# A nanobody against a bacterial ATP-binding cassette protein

This site asks a binder to pair with scattered charges while covering exposed hydrophobic side chains. The target, a bacterial ATP-binding cassette domain-containing protein, presents basic K9, K12, R45, K69 and R73, acidic E81, nonpolar F11, I50 and I51, and a glycine-rich loop around G39.

Target sequence: MIEAVALAKRFKQFDAVKNVTFHANAGEVFGLLGPNGAGKTTTLRMLATIITPTSGTATVSGYDVRTQKDAVRSRLGILVENAGLYAHSTAREHLRYVGNLHGLDGATLEQHIDHLIDVLDMRDFADRRAQNFSRGMIRKVVMGMALVHDPANVILDEPTQGLDVVSTRTVRSIISRFRAEGRCVVMSTHLMDEVERLCDRIAIVHRGEILEQGTPGELVEKYGADSLESAFVEIVGARALLDEAEREALKANRS

Starting nanobody: DVQLVESGGGLVQAGGSLRVSCAASGRIDDDYIMGWFRQAPGKEREFVAAIYWGEDMTYYADSVKGRFTISRDSAKNTVYLQMNSLKPEDTAVYYCAAGLLDESTDYSDPSSYSYWGQGTQVTVSS

This is the structural model for those sequences.
């Protein structure tokens, strides 16, 4: 379970995340939907213990991201930062390296690596050096590295971005498998199609705030829309009108 | 403003070890990322290692993973780079860098860092 309560991050120049509250359960895919720059990556970085929240709280499997970061990190698989691969190592060697960093070794680790190679569709290249790997092959290896310690919780920032059709289908299948295995998944995307295919519940993130959250079907129904895209436009449009009215009120009060 | 001063460079034989240090003159806090970059003669500046100051989260260039370790001492306002199993290819001027975090921060991109030291030479002989 991943939980955020009034979570905020202010960088020196601006509030990147203003006040976000949500939760994601075991066996659930929770999506953060919004445009680039909306605060999705900053929110995920706080949950992943990469940056310190300015205020609010967050927990991963009941452990506090501020005060119990080692417990959080051991229960969390992360695809948030862009990571390269060492060109002279194989996919299998990358997985083993990260497994060793988590204190895993021996036959148990090798069996888990073999399982990941199978479910991530890496059999054809698992024992080749990474020097000439495609973007899709790299994504599969990086995802495997995030999973080698068998985390109950997974955080994915734009997990299908920049992939070809075949690789995208593979990554989607893997995310659906996480749900079926009872893992807690929080993912970000700016794509309505990814939400409709993968997410059980979503939050619509705009300018560092959650404007709405619920199932895609609930949001479509609430706004009387004919699609999630139409509902999204309505939700963002309504917020823009409120912001304009607020700005006009402030101008009227300056006289 | 932050001023950065590197020290600890020098000449070392292949397979040897060296530690370089970077002392910051301004306050470094949880809103900073610190990095090491290097530049060999005739080559572009390249990423070596980064540390998110607040959470002590570290990242490395592929070519140095397992050999180099970045760390910090918040009491001394100092970041370190421990370089083990050095190779002639590691010969370069090593630059310390600091940047304020924002939504677009990329730890491997020099443009994410606003403050730079003057560099310290590391030479690895074969």
């Amino acid at each position: 379970m991943i939980e955020a309560v009034a979570l905020a991050k202010r960088f020196k120049q601006f509030d990147a995340v203003k006040n976000v509250t949500f939760h994601a359960n075991a066996g659930e895919v929770f999506g953060l939907l919004g445009p680039n720059g909306a605060g999705k990556t900053t929110t995920l970085r706080m949950l992943a213990t990469i940056i310190t929240p300015t205020s609010g709280t967050a927990t991963v499997s009941g452990y506090d991201v501020r005060t119990q970061k080692d417990a959080v990190r051991s229960r969390l698989g992360i695809l948030v930062e862009n990571a390269g691969l060492y060109a002279h190592s194989t996919a299998r060697e990358h997985l083993r390296y990260v497994g060793n960093l988590h204190g895993l070794d021996g036959a148990t680790l090798e069996q888990h690596i073999d399982h990941l190679i199978d479910v991530l569709d890496m059999r054809d290249f698992a024992d080749r050096r990474a020097q000439n790997f495609s973007r899709g092959m790299i994504r599969k290896v990086v995802m495997g590295m995030a999973l080698v310690h068998d985390p109950a919780n997974v955080i994915l920032d734009e997990p299908t971005q920049g992939l070809d059709v075949v690789s995208t289908r593979t990554v989607r299948s893997i995310i659906s498998r996480f749900r079926a295995e009872g893992r807690c998944v929080v993912m970000s995307t700016h794509l309505m199609d990814e939400v409709e295919r993968l997410c059980d519940r979503i939050a619509i993130v705009h300018r560092g705030e959650i404007l709405e959250q619920g199932t895609p079907g609930e949001l479509v129904e609430k706004y009387g829309a004919d699609s999630l895209e139409s509902a999204f436009v309505e939700i963002v449009g309504a917020r823009a009108l409120l912001d304009e009215a607020e700005r006009e009120a402030l101008k009227a009060n300056r006289s | 403003d932050v001023q950065l001063v590197e020290s600890g460079g020098g000449l070392v034989q292949a397979g040897g070890s060296l530690r370089v240090s970077c002392a910051a003159s301004g306050r470094i806090d949880d809103d900073y990322i610190m990095g090491w970059f290097r530049q060999a003669p005739g080559k572009e500046r390249e990423f070596v290692a980064a540390i998110y100051w607040g959470e002590d989260m570290t990242y490395y260039a592929d070519s140095v993973k397992g050999r180099f370790t970045i760390s910090r001492d918040s009491a001394k306002n100092t970041v370190y780079l421990q370089m083990n199993s050095l190779k002639p290819e590691d010969t370069a001027v090593y630059y310390c860098a600091a940047g304020l975090l924002d939504e677009s921060t990329d730890y491997s991109d020099p443009s994410s860092y606003s403050y730079w030291g003057q560099g310290t030479q590391v030479t690895v002989s074969s």

All structures and binding effects here are computed, and none has been tested experimentally. Numbering is sequential along each chain rather than by an antibody scheme. Changes are always in the binder, and each mutant is built on and compared with the running best, initially the starting nanobody.

## The CDR2 and CDR3 footprint

M57K/E103D changes M57, which lies against target I50 and R73, and E103, which hydrogen-bonds to target T42 and the G39 backbone. The mutant is predicted to bind far worse. It has no reliable pose; lysine may be repelled by target R73, but the two effects cannot be separated.

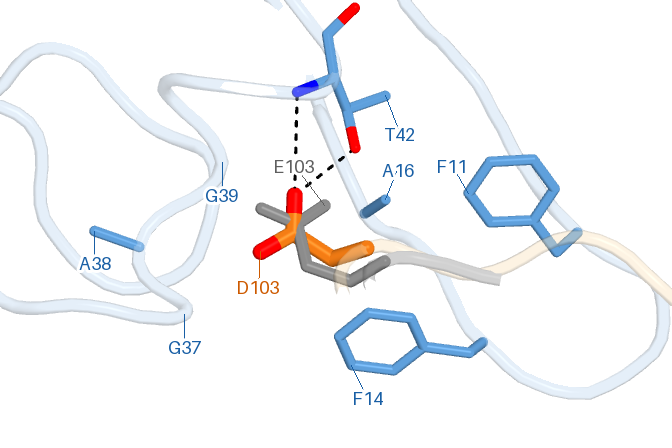
E103D near target G37, G39 and T42, with the old side chain gray, the new one orange and target residues blue. The close-ups each come from a single predicted structure, whose polar contacts are dashed; the text goes by what most predictions agree on, which may be fewer bonds.

E103D/T105S shortens the same acid and alters T105, whose backbone hydrogen-bonds to target R45. Computed binding goes down. The modeled placement is uncertain, so contacts offer no explanation.

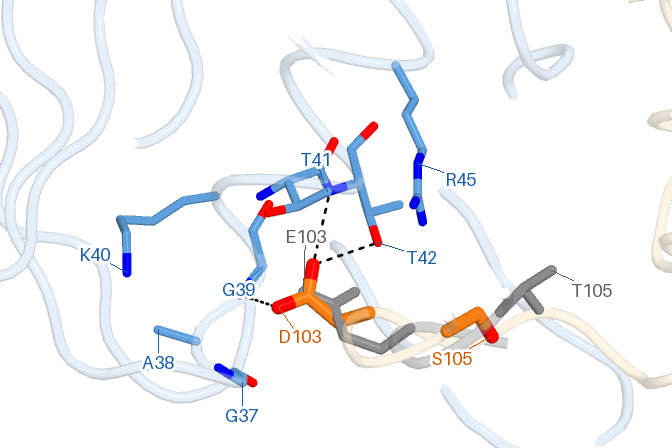
E103D/T105S with target G39, T42 and R45.

M57Y/L100E replaces the methionine against target I50 and R73 and the leucine against target K12. The pair is expected to enhance affinity and becomes the running best. Y57 keeps both neighbors and adds target T49, while E100 stays against K12. Broader packing and an acid near lysine may both help.

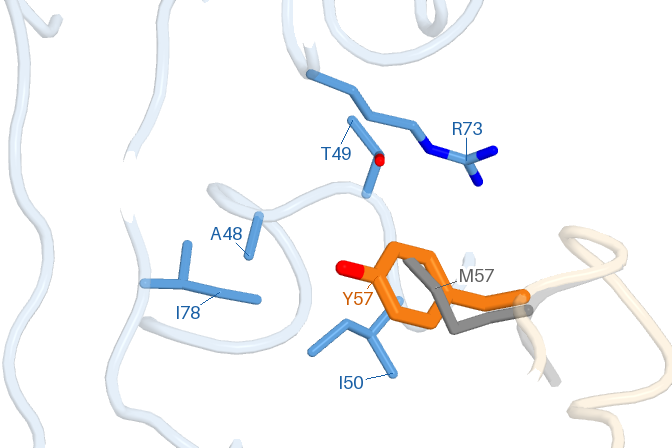
M57Y with target T49, I50 and R73.

D106N/Y107F changes D106, hydrogen-bonded to target N82, and Y107, resting on target E81. Computed binding drops sharply. N106 only grazes target R45 and E81. F107 contacts target I50 and E81, but binder Y52 and E55 both leave I50, suggesting a costly shift of CDR2.

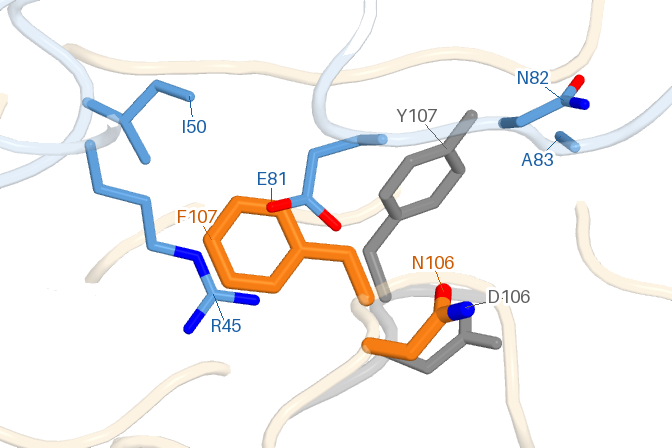
D106N/Y107F with target R45, I50, E81 and N82.

## CDR2 along target residues 49–52

G54A/Y57W enlarges G54, which skims target T52, and Y57, on target T49, I50 and R73. This is expected to be a much weaker binder. W57 reaches target I78 and hydrogen-bonds to the T49 backbone, while binder E55 loses its packing on T52. The added bulk may displace the loop despite the new contacts.

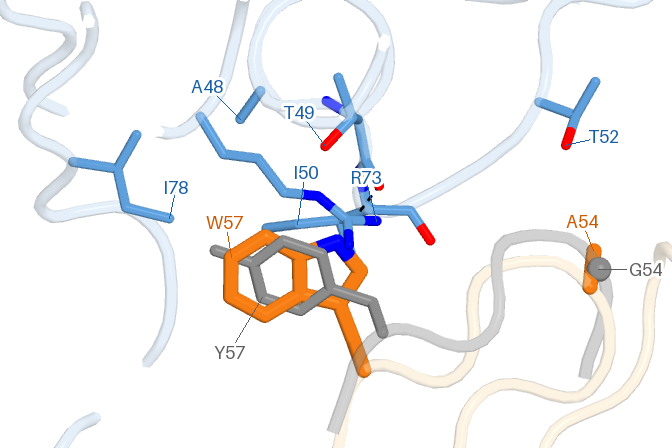
G54A/Y57W with target T49, I50, T52, R73 and I78.

E55G/D106Y removes a side chain that runs along target residues 49–52 and forms a salt bridge with K69, and replaces the aspartate bonded to target N82. Computed binding is essentially unchanged, and the running best stays. G55 retains a backbone hydrogen bond to target R73, binder G54 gains one to T52, and Y106 engages N82. Either the glutamate is dispensable or these contacts compensate.

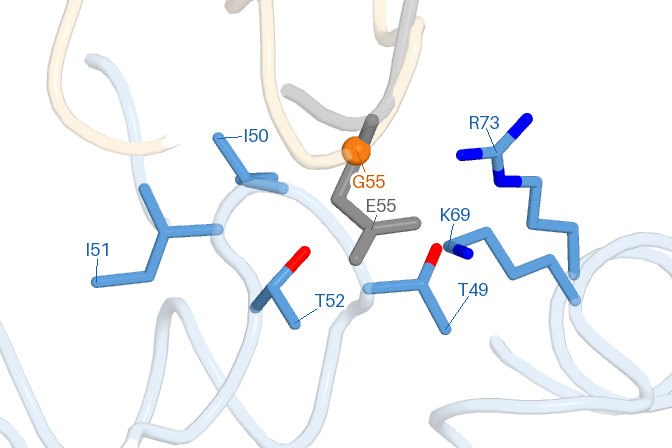
E55G with target I50, I51, T52, K69 and R73.

E55Y/Y57W puts larger aromatics in place of that glutamate and the tyrosine on target I50. It is expected to reduce affinity greatly. No dependable pose emerges, and crowding is plausible, since both mutants containing W57 fare poorly.

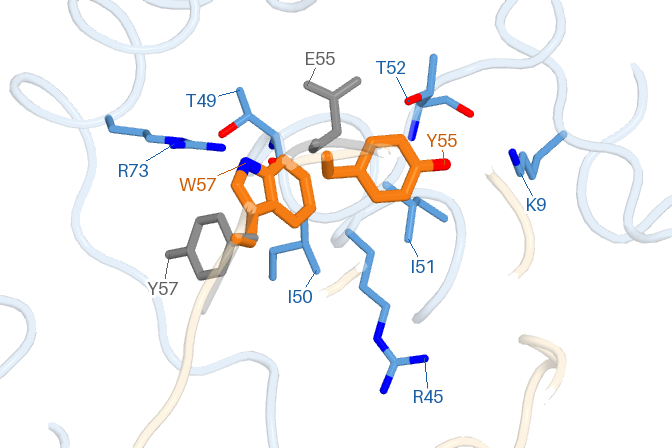
E55Y/Y57W laid onto the earlier design's pose, with target I50, I51, T52 and R73.

## Around target F11, R45 and E81

Y32N/T105Q changes Y32, in faint contact with target K12, and T105, backbone-bonded to target R45. The mutant is predicted to bind much worse. It cannot be placed with confidence, leaving the cause open.

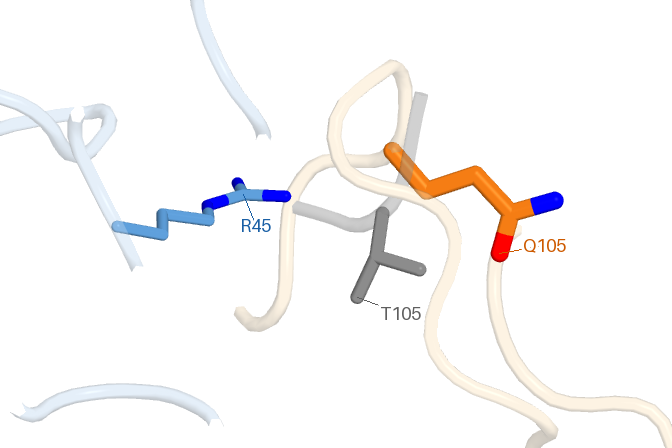
T105Q laid onto the earlier design's pose, with target R45.

Y57R/L101R replaces the residues covering target I50 and F11, respectively. Computed binding falls steeply, and the pose is unreliable. Arginines probably suit neither these nonpolar spots nor the basic residues around them.

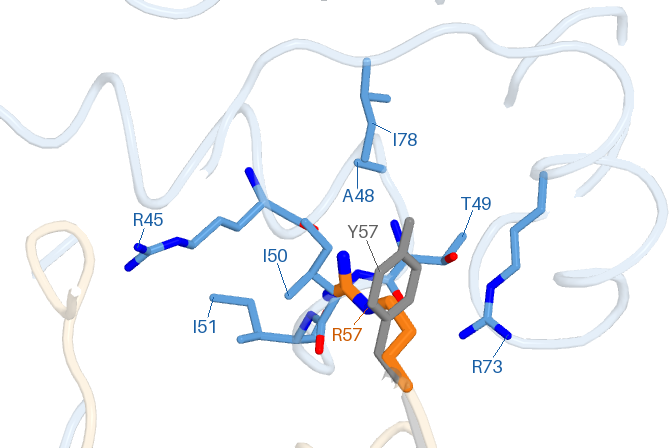
Y57R laid onto the earlier design's pose, with target R45, I50 and R73.

Y52K/T105Y changes Y52, which sits on target I50 and I51 and hydrogen-bonds to E81, along with the threonine at target R45. A far weaker binder is expected. Without a trustworthy pose, a charge against the isoleucines and excess bulk at 105 remain only guesses.

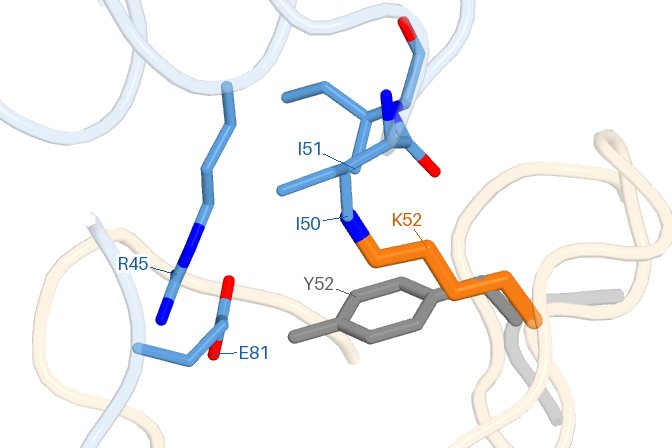
Y52K laid onto the earlier design's pose, with target R45, I50, I51 and E81.

Y59L/D102N alters Y59, against target E81, and D102, which brushes target F11 and R45. The mutant is predicted to bind better, and both changes are carried forward. The new residues keep the same neighbors, while binder Y107 gains target N82 and binder Y57 leaves R73. These small shifts do not clearly explain the gain.

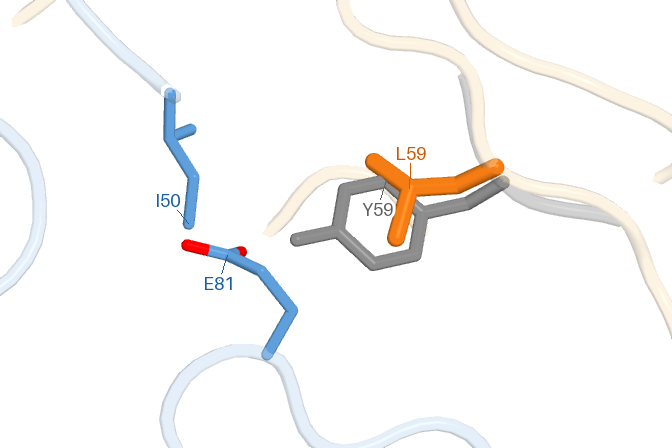
Y59L with target I50 and E81.

## The lysine edge and the E81 loop

D31S/E100L removes the acids forming salt bridges with target K9 and K12, respectively. It is expected to reduce affinity. S31 rests on target K12 and L100 on Q13, while binder D30 takes over the K9 bridge. The lost charge pairing at K12 is therefore a likely cost.

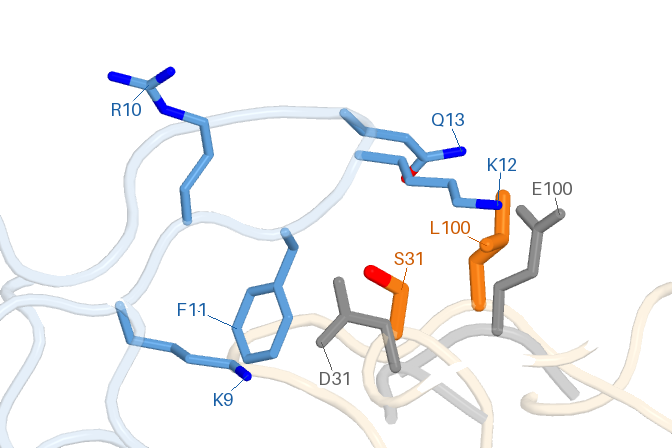
D31S/E100L with target K9, K12 and Q13.

L59K/Y107F changes two residues lying against target E81, with Y107 also touching N82. Computed binding goes down markedly, and no convincing pose is found. Both mutants containing F107 do badly, hinting that the hydroxyl matters, though that change is never made alone.

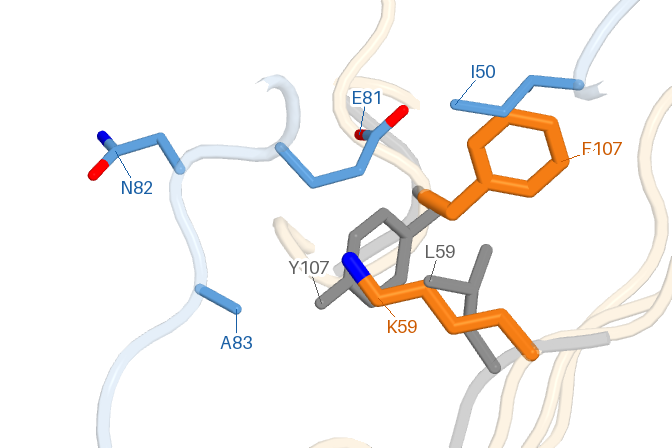
L59K/Y107F with target I50, E81 and N82.

## The isoleucine patch, glycine-rich loop and flanks

Y52F/E103D removes the hydroxyl from the tyrosine that covers target I50 and I51 and bonds to E81, and shortens the acid bonded to target T42. The mutant is predicted to bind worse. F52 touches target R45, I50, I51 and E81 but loses the hydrogen bond, while D103 bonds to target T42 and the G39 and T42 backbone. Keeping a ring near those charges without its hydroxyl may be the cost.

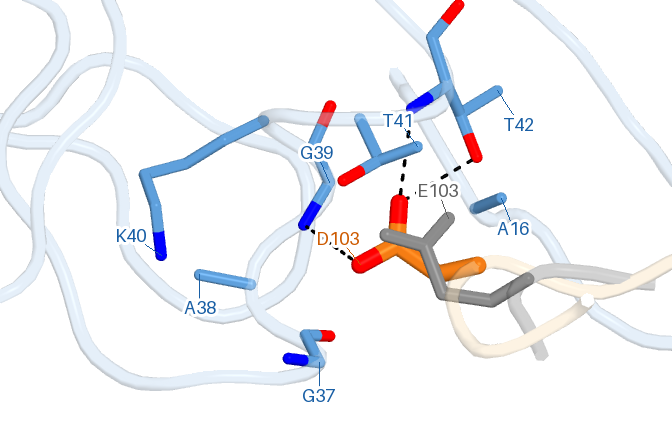
E103D with target G37, G39 and T42.

E55L/E103T replaces the acids paired with target K69 and T42, respectively. A large drop in affinity is expected, with no credible pose. Since an earlier mutant tolerates glycine at 55, the lost acid at 103 or the leucine's bulk seems likelier to matter than the lost K69 bridge.

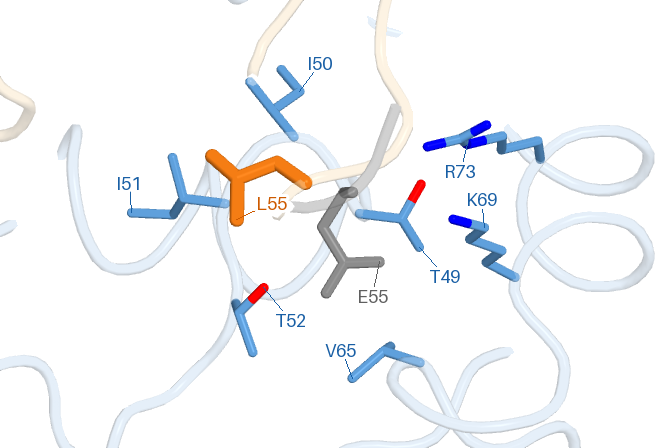
E55L laid onto the earlier design's pose, with target I50, I51, T52 and K69.

D31E/Y107D lengthens the acid bridging to target K9 and replaces the ring on target E81 and N82. This is expected to be a weaker binder. E31 switches to target K12, D107 hardly reaches R45, and binder Y52 and L59 lose their E81 contacts. Losing the ring and bringing an acid near E81 probably loosen this region.

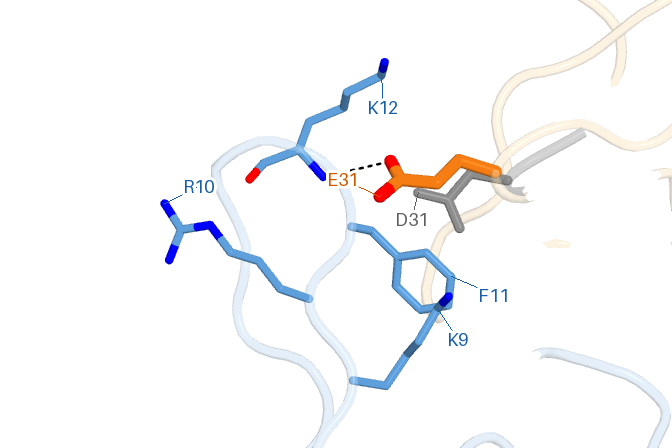
D31E with target K9, F11 and K12.

Y52L/E103D again changes the tyrosine at target I50, I51 and E81 and the glutamate at target T42. Computed binding goes up, making this the running best. L52 contacts target I50, D103 bonds into the glycine-rich loop as before, and binder D29 and D31 engage target K12. The mutant differs from Y52F/E103D only at 52, so leucine is favored over phenylalanine, perhaps because a smaller side chain lets the loops settle. The contribution of D103 itself is unresolved.

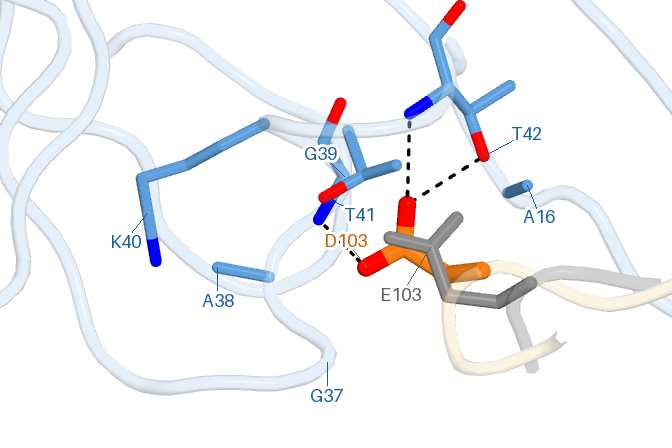
E103D with target G37, A38, G39 and T42.

## What the target wants

The overall best design carries Y52L/M57Y/Y59L/L100E/D102N/E103D. It has a confidently modeled interface and is predicted to bind far better than the starting nanobody.

Final sequence: DVQLVESGGGLVQAGGSLRVSCAASGRIDDDYIMGWFRQAPGKEREFVAAILWGEDYTLYADSVKGRFTISRDSAKNTVYLQMNSLKPEDTAVYYCAAGELNDSTDYSDPSSYSYWGQGTQVTVSS

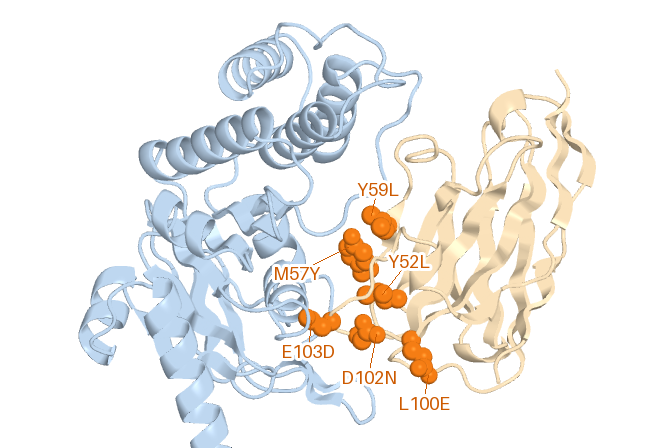
The final complex, with the target pale blue, the binder pale orange and side chains that differ from the start as orange spheres.

The predictions favor moderately sized hydrophobic cover: binder L52 and Y57 on target I50, L59 against E81 and A83, and L101 on F11. They also favor acids facing the basic edge, with binder D29 and E100 at target K12, and an acid at 103 to accept hydrogen bonds from the glycine-rich loop. Binder T105 and Y107, both at target R45 in the final model, look worth keeping, as every mutant altering either is predicted to bind worse.

The predictions disfavor positive charge at binder positions 52, 57, 59 and 101, tryptophan at 57, and bulky hydrophobic residues at 55. Because all changes come in pairs, most of these preferences are inferences about individual positions.